Student: Which surface of this RidA family protein does the binder cover?

The target sequence is: MKILNPPTVWTVPEQFRTIYTHALETPAGRTLFVSGQFGVAPDGKMHSDFPEQLGQAMDNVEALLSAAGMELKDVAKTTFFLTRATDLPALGQARRARWASDTPAAVTVIVVAALARPDALIEVEVTAVRP

The starting minibinder is: SAEEEIEAQRQKLEKILEPYRKRSDVTAAVELGENEKFVWVDAYAIETDENGEERLLYYYGLAKRRDR

This is the structural model for those sequences.
């Protein structure tokens, strides 16, 4: 995968360089589209706390990558949907702990009014490409 | 080293958070973390109003790779 950082675009601040890049070009390969993951465990239950919901959503993404014979390094784009801006620090902490990379994916983080489940605090959507 | 850079940043963030910690309506924290490849620091301040509604006043995170 190729990171694109033209000088005509603002520079990714140093504090974010391990968790997102402006653009990531992928070679041809297998493409996996991962539906947005809530923090729902295999038994169908969801914790009420944001760190636990996020941890489970990240686990679900990793399990789906593994089922496709892929890894975190194959992730080209991630979108994080939150319902509370006060959860942004906890999201950053989990991303640094689990999903930091020298070659991070393109990422969108957005706080929305609500998610499709009223108790959901986080939804994680991923696209991966393996050449 | 990455550890020295992160410790220096932690000290700066502690100073930035000092005014927030004087406020009884604000929760402020500086947190360290690490794994095999990275060390990091996160800092935040969250205000809770009289109705229990929360507002993010400050957030900064920085990670450095351990083996350069």
């Amino acid at each position: 995968m190729k990171i694109l950082n033209p000088p005509t675009v603002w520079t990714v601040p140093e504090q974010f360089r391990t968790i997102y890049t402006h653009a990531l070009e992928t070679p041809a390969g297998r493409t996996l589209f991962v539906s947005g993951q809530f923090g729902v465990a295999p038994d169908g239950k969801m914790h009420s706390d944001f760190p636990e919901q996020l941890g489970q959503a990240m686990d679900n993404v990793e399990a789906l990558l593994s089922a496709a014979g892929m890894e975190l390094k194959d992730v080209a784009k991630t979108t994080f949907f939150l319902t509370r801006a006060t959860d942004l620090p906890a999201l950053g902490q989990a991303r640094r702990a689990r999903w930091a990379s020298d070659t991070p994916a393109a990422v969108t983080v957005i706080v929305v009014a609500a998610l499709a489940r009223p108790d959901a605090l986080i939804e994680v959507e991923v696209t991966a490409v393996r050449p | 080293s990455a550890e020295e850079e992160i410790e220096a940043q932690r000290q700066k963030l502690e100073k930035i958070l000092e005014p927030y910690r004087k406020r009884s309506d604000v929760t402020a924290a500086v947190e360290l973390g690490e794994n095999e490849k990275f060390v990091w620091v996160d800092a935040y301040a969250i205000e809770t109003d009289e109705n229990g509604e929360e507002r993010l006043l400050y957030y900064y995170g920085l990670a450095k790779r351990r083996d350069r």

Tutor: A patch of helices and loops, spanning target residues E14 to T18 and A85 to D102. Every structure and binding effect here is a prediction from modelled interfaces, with nothing measured.

Student: What does Y44M/Y60L do to the binder in the first trial?

Tutor: The variant is predicted to bind far more weakly. Originally, binder Y44 rests on target P89 and binder Y60 on target Q15. No reliable pose emerges without them. Flat rings may suit these spots, but either substitution could be responsible.

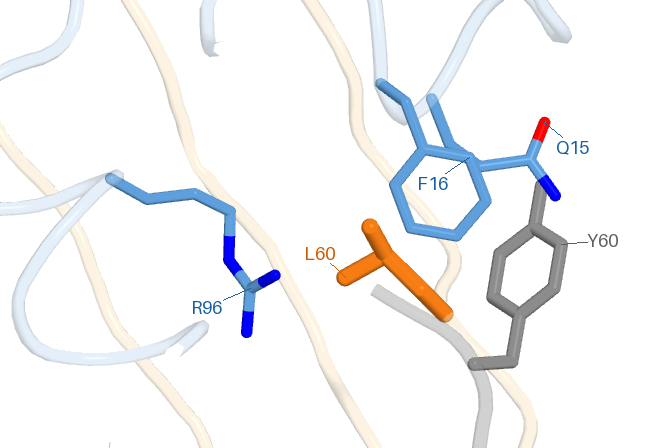
Y60L near target Q15, F16 and R96, with the old side chain gray, the new one orange and target residues blue. Throughout, dashed lines are the polar contacts of just the one model drawn; the text goes by what most predictions agree on, which may be fewer bonds.

Student: And G61D/L62H?

Tutor: Weaker binding is predicted. Binder G61 makes a backbone hydrogen bond to target R96, and L62 lies against target E14 and Q15. Aspartate might seem a natural partner for arginine, but the pose is too uncertain to show any pairing.

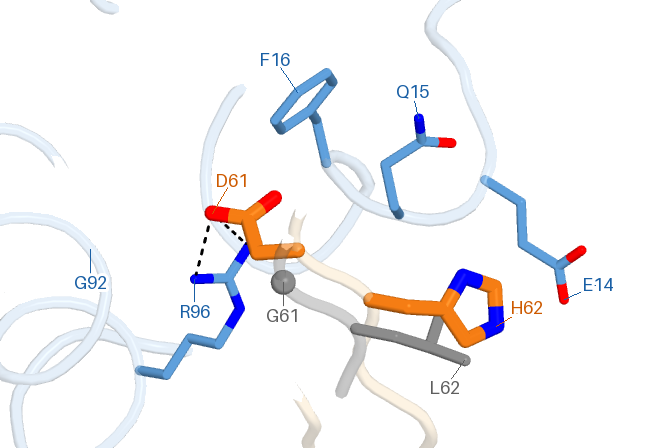
G61D/L62H beside target E14, Q15, F16, G92 and R96.

Student: What about K64H alone?

Tutor: Predicted binding is about the same. Lysine forms a salt bridge with target E14, whereas histidine only grazes it, so that bridge seems dispensable. The starting design remains the current lead.

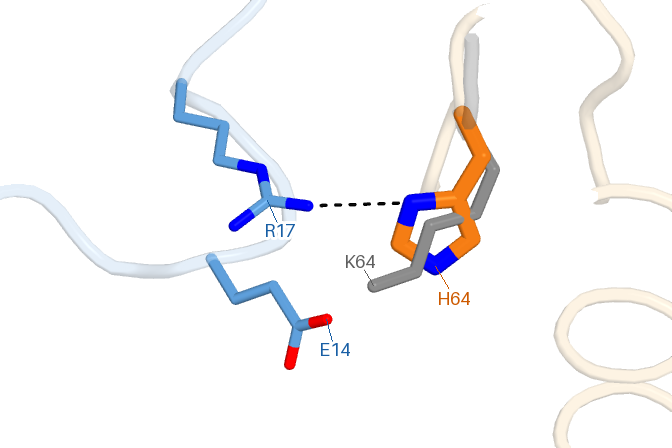
K64H with target E14 and R17.

Student: How does Y59F fare?

Tutor: It leaves predicted binding essentially unchanged and is not kept. Phenylalanine loses the hydrogen bond to target R96 but still covers target L88 and P89, suggesting that the ring matters more than the hydroxyl.

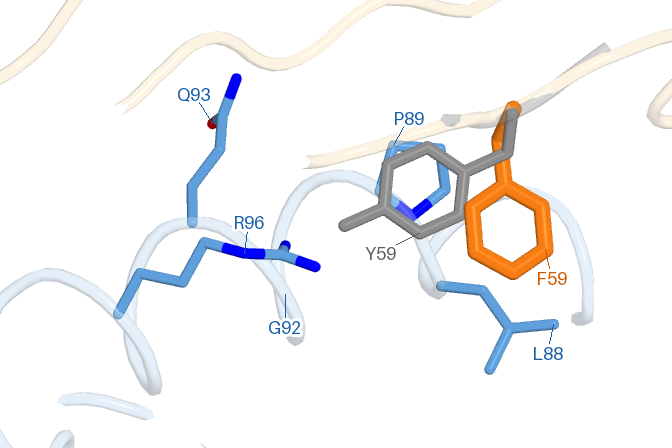
Y59F among target L88, P89, G92, Q93 and R96.

Student: What happens with E31D/L62V/R65E?

Tutor: This variant is expected to bind more weakly. In the current lead, E31 hydrogen-bonds to target Q93, L62 touches target E14 and Q15, and R65 forms a salt bridge with target D102. Glutamate could repel D102, though with three substitutions and no dependable pose, that is conjecture.

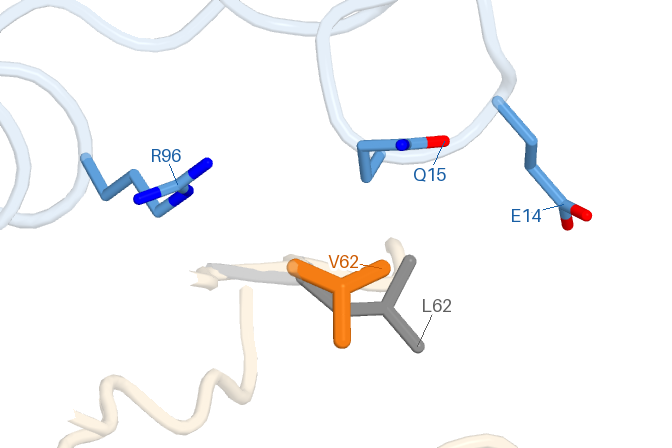
L62V near target E14, Q15 and R96.

Student: And E31K?

Tutor: It is predicted to bind more tightly and becomes the current lead. Glutamate's hydrogen bond to target Q93 disappears, and lysine hardly reaches that residue. These contacts do not explain the gain.

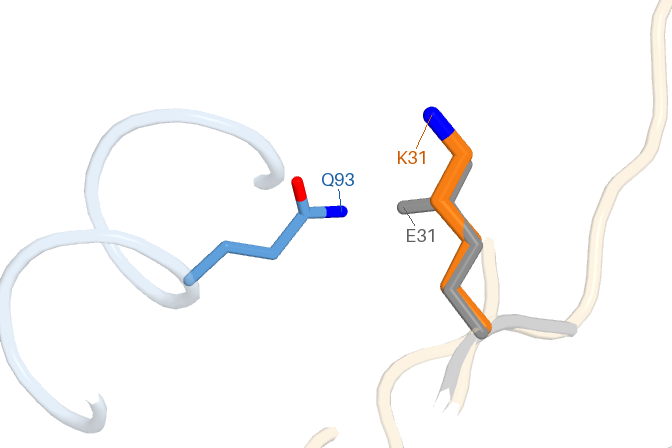
E31K beside target Q93.

Student: What comes of adding F38Y/D42N/A63D?

Tutor: There is no clear change in predicted binding, so the current lead stays. Y38 adds hydrogen bonds to target D102 but loses contact with target S101. Where alanine simply packed, D63 also hydrogen-bonds to target T18 and forms a salt bridge with target R96. Meanwhile, N42 gives up aspartate's bridge to R96 and hydrogen-bonds to target Q93, as does binder W40. Gains and losses may cancel.

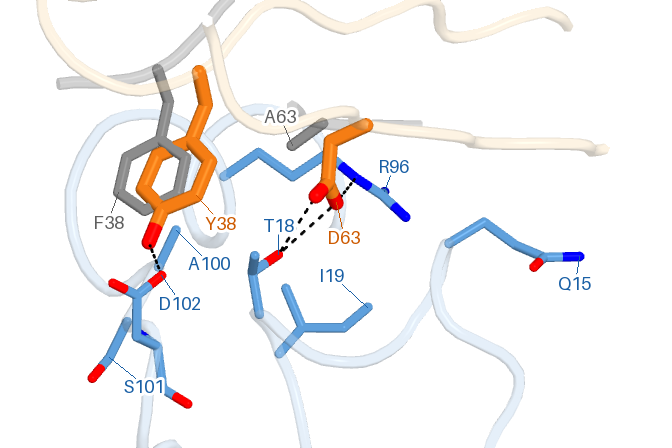
F38Y and A63D with target Q15, T18, I19, R96, A100, S101 and D102.

Student: How about F38Y/L62T/A63D?

Tutor: Tighter binding is predicted, making this the current lead. Y38 keeps phenylalanine's packing on target T18, A100 and S101 while hydrogen-bonding to D102. D63 forms salt bridges with target R17 and R96, plus hydrogen bonds to R17 and T18. T62 touches target Q15, where leucine touched E14. Binder D42 and Y59 lose their bonds to R96, with D42 now bonding to Q93. An acid between two arginines plausibly helps, but the previous trial also has D63, so the combination gets the credit.

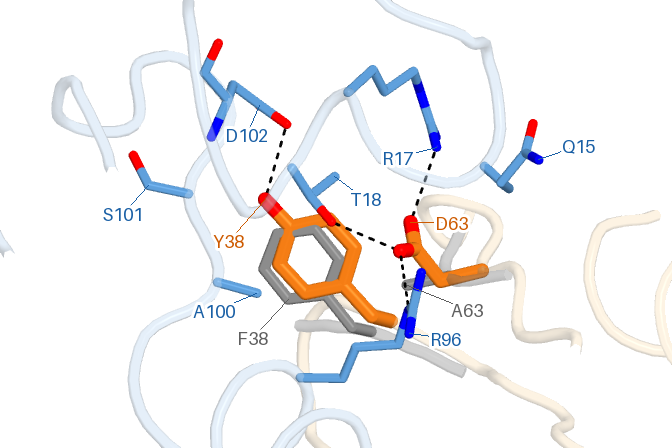
F38Y and A63D amid target Q15, R17, T18, R96, A100, S101 and D102.

Student: What does D42S/L56Y/R65H do?

Tutor: Predicted binding becomes far weaker, with no trustworthy pose. In the current lead, D42 bonds to target Q93, L56 nestles against target T86, L88 and P89, and R65 pairs with target D102. Tyrosine might crowd the leucine's site, and mostly neutral histidine would replace arginine poorly, but neither effect is isolated.

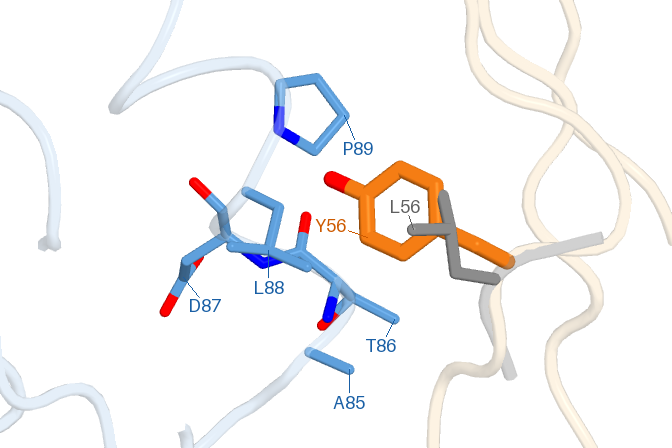
L56Y, laid onto the earlier design's pose, near target A85, T86, D87, L88 and P89.

Student: And Y44Q/R55H/D63N?

Tutor: The prediction is much weaker binding. The substitutions remove the ring on target P89, an arginine skimming target T86, and the charge that pairs with target R17 and R96. The ring and the charge look the likelier losses, although the variant cannot be placed confidently.

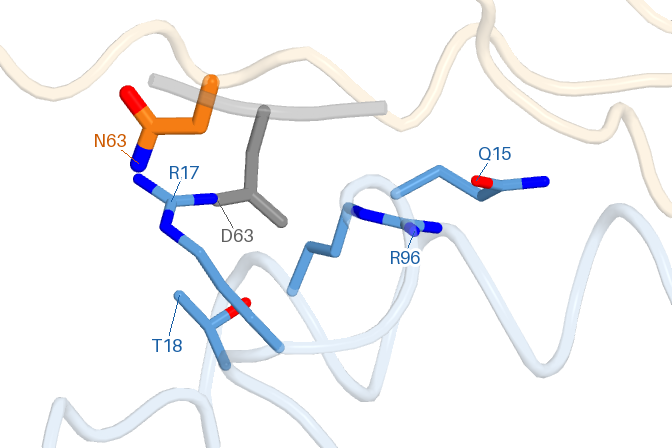
D63N, superimposed on the earlier design's pose, with target Q15, R17, T18 and R96.

Student: What is the outcome for N35D/W40L?

Tutor: It is expected to bind far more weakly. Binder N35, in a loop, hydrogen-bonds to the backbone of target A97, while W40 covers target R96 and A97. Aspartate cannot donate a hydrogen bond as asparagine can, and leucine offers less surface than tryptophan. Either could matter, and the new pose is unresolved.

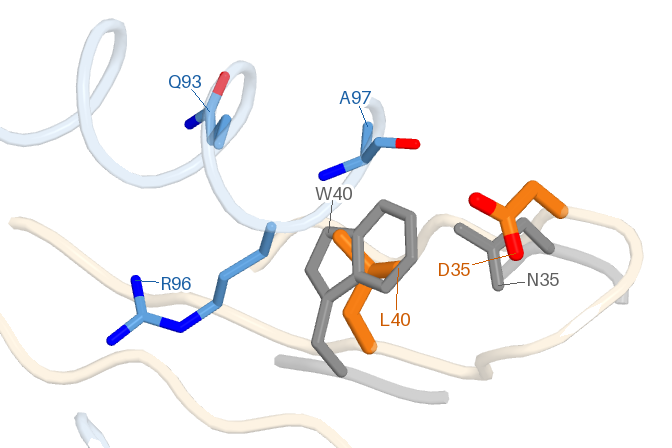
W40L and N35D near target Q93, R96 and A97.

Student: How does K31F/Y59L compare?

Tutor: It is predicted to bind more weakly. F31 lies on target P89 and Q93, more contact than lysine makes, but L59 loses tyrosine's hold on target L88 and P89. Binder L56 also leaves target T86 and Y60 leaves Q15, and new polar bonds to Q93 and R96 apparently fail to compensate. Since Y59F is tolerated, I suspect position 59 needs a ring.

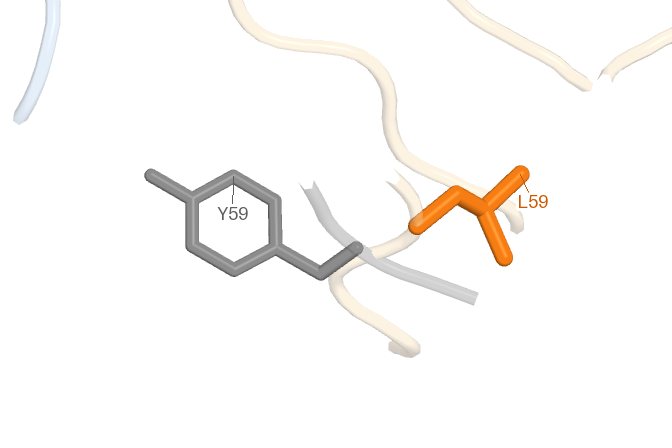
Y59L, with the old binder laid onto the new pose and no target residue close enough to draw.

Student: What about I46A/E54K?

Tutor: Binding is predicted to be far weaker. Isoleucine sits against target T86, which alanine scarcely reaches. K54 touches T86 more than glutamate does, and binder W40 gains a hydrogen bond to target Q93. Lost nonpolar packing may be the cost, but the charge reversal could also contribute.

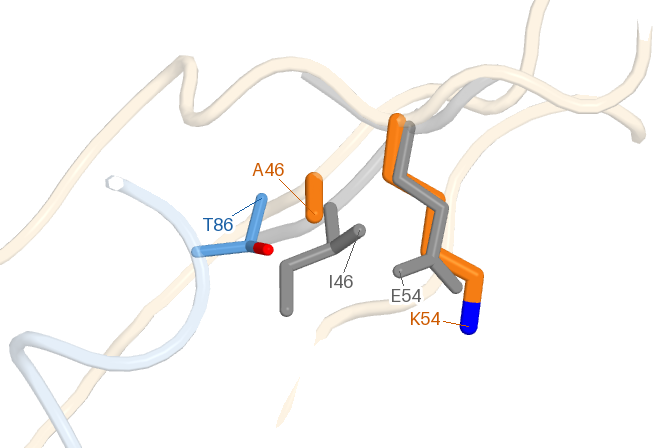
I46A/E54K around target T86.

Student: And N35Y/Y44R/D63G?

Tutor: Much weaker binding is expected, and no convincing pose appears. The current lead uses these positions to bond to the backbone of target A97, cover P89, and pair with R17 and R96. Glycine also tends to destabilize strands, so there are several possible causes.

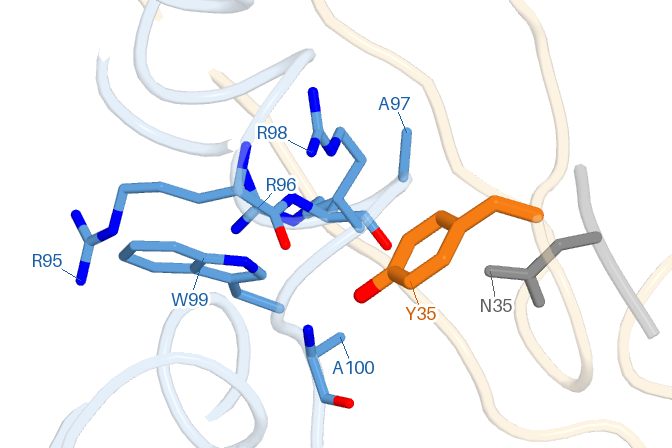
N35Y, overlaid on the earlier design's pose, near target R95, R96, A97, R98, W99 and A100.

Student: What does D42N/G61S give?

Tutor: A design predicted to bind more tightly, which becomes the current lead. S61 retains glycine's backbone hydrogen bond to target R96 and adds one through its hydroxyl. N42 bonds to the backbone of target P89, where aspartate engaged Q93. Binder W40 now packs against Q93 and hydrogen-bonds to it, while K64 loses its bridge to target E14. Serine may be small enough to fit beside R96, though the two substitutions share the credit.

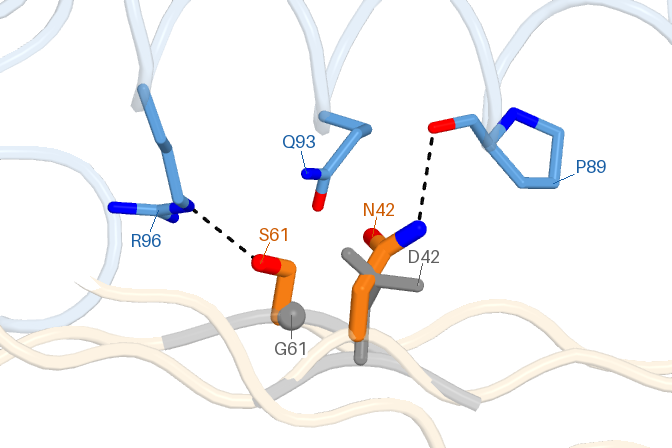
G61S and D42N with target P89, Q93 and R96.

Student: And E54V?

Tutor: That substitution is predicted to bind far more weakly, leaving no credible pose. Glutamate only brushes target T86, so its contacts do not account for the drop. Both variants that replace E54 fare poorly, perhaps because its charge matters or it supports the binder's own structure.

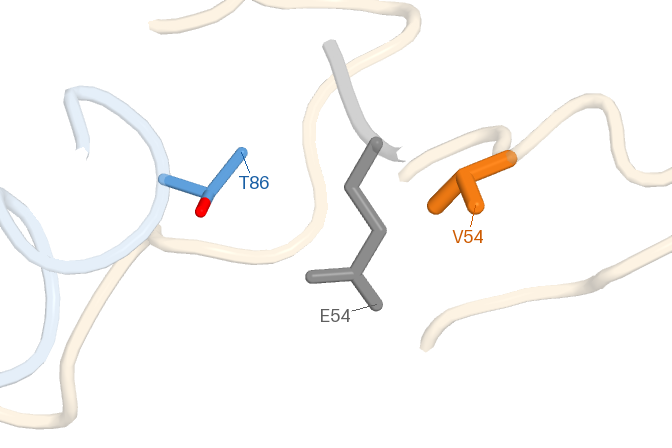
E54V, placed on the earlier design's pose, beside target T86.

Student: Which design comes out best overall?

Tutor: The one carrying E31K/F38Y/D42N/G61S/L62T/A63D. It has a confidently modelled interface and is predicted to bind far more tightly than the start.

Its sequence is: SAEEEIEAQRQKLEKILEPYRKRSDVTAAVKLGENEKYVWVNAYAIETDENGEERLLYYYSTDKRRDR

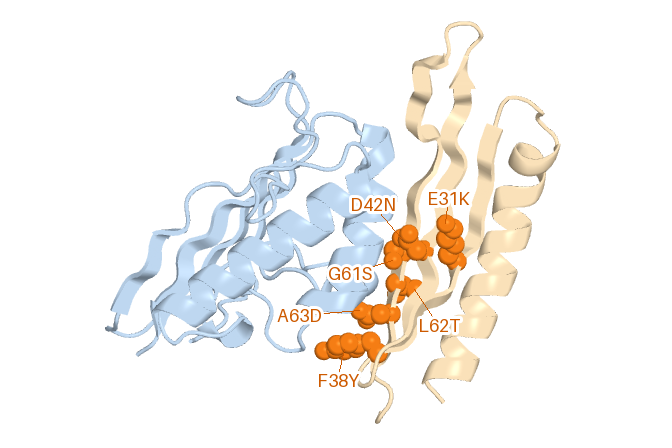
The final complex, with the target pale blue, the binder pale orange and side chains that differ from the start as orange spheres.

Student: So what does this target want from a binder?

Tutor: The predictions favor a strand surface with nonpolar packing around target T86, L88 and P89, supplied by binder Y44, I46, L56 and an aromatic ring at 59. Binder W40 covers target Q93, R96 and A97, while Y60 and T62 meet Q15.

They also favor matched polar partners: binder D63 between target R17 and R96, a small hydroxyl at 61 for R96, Y38 and positive R65 for D102, and N35 and N42 for the target backbone. Most of this evidence comes from combined substitutions.

On their own, lysine is favored over glutamate at binder 31, and the bridge from K64 seems optional. The predictions argue for keeping E54, and against shrinking the packing residues or removing the charges at 63 and 65.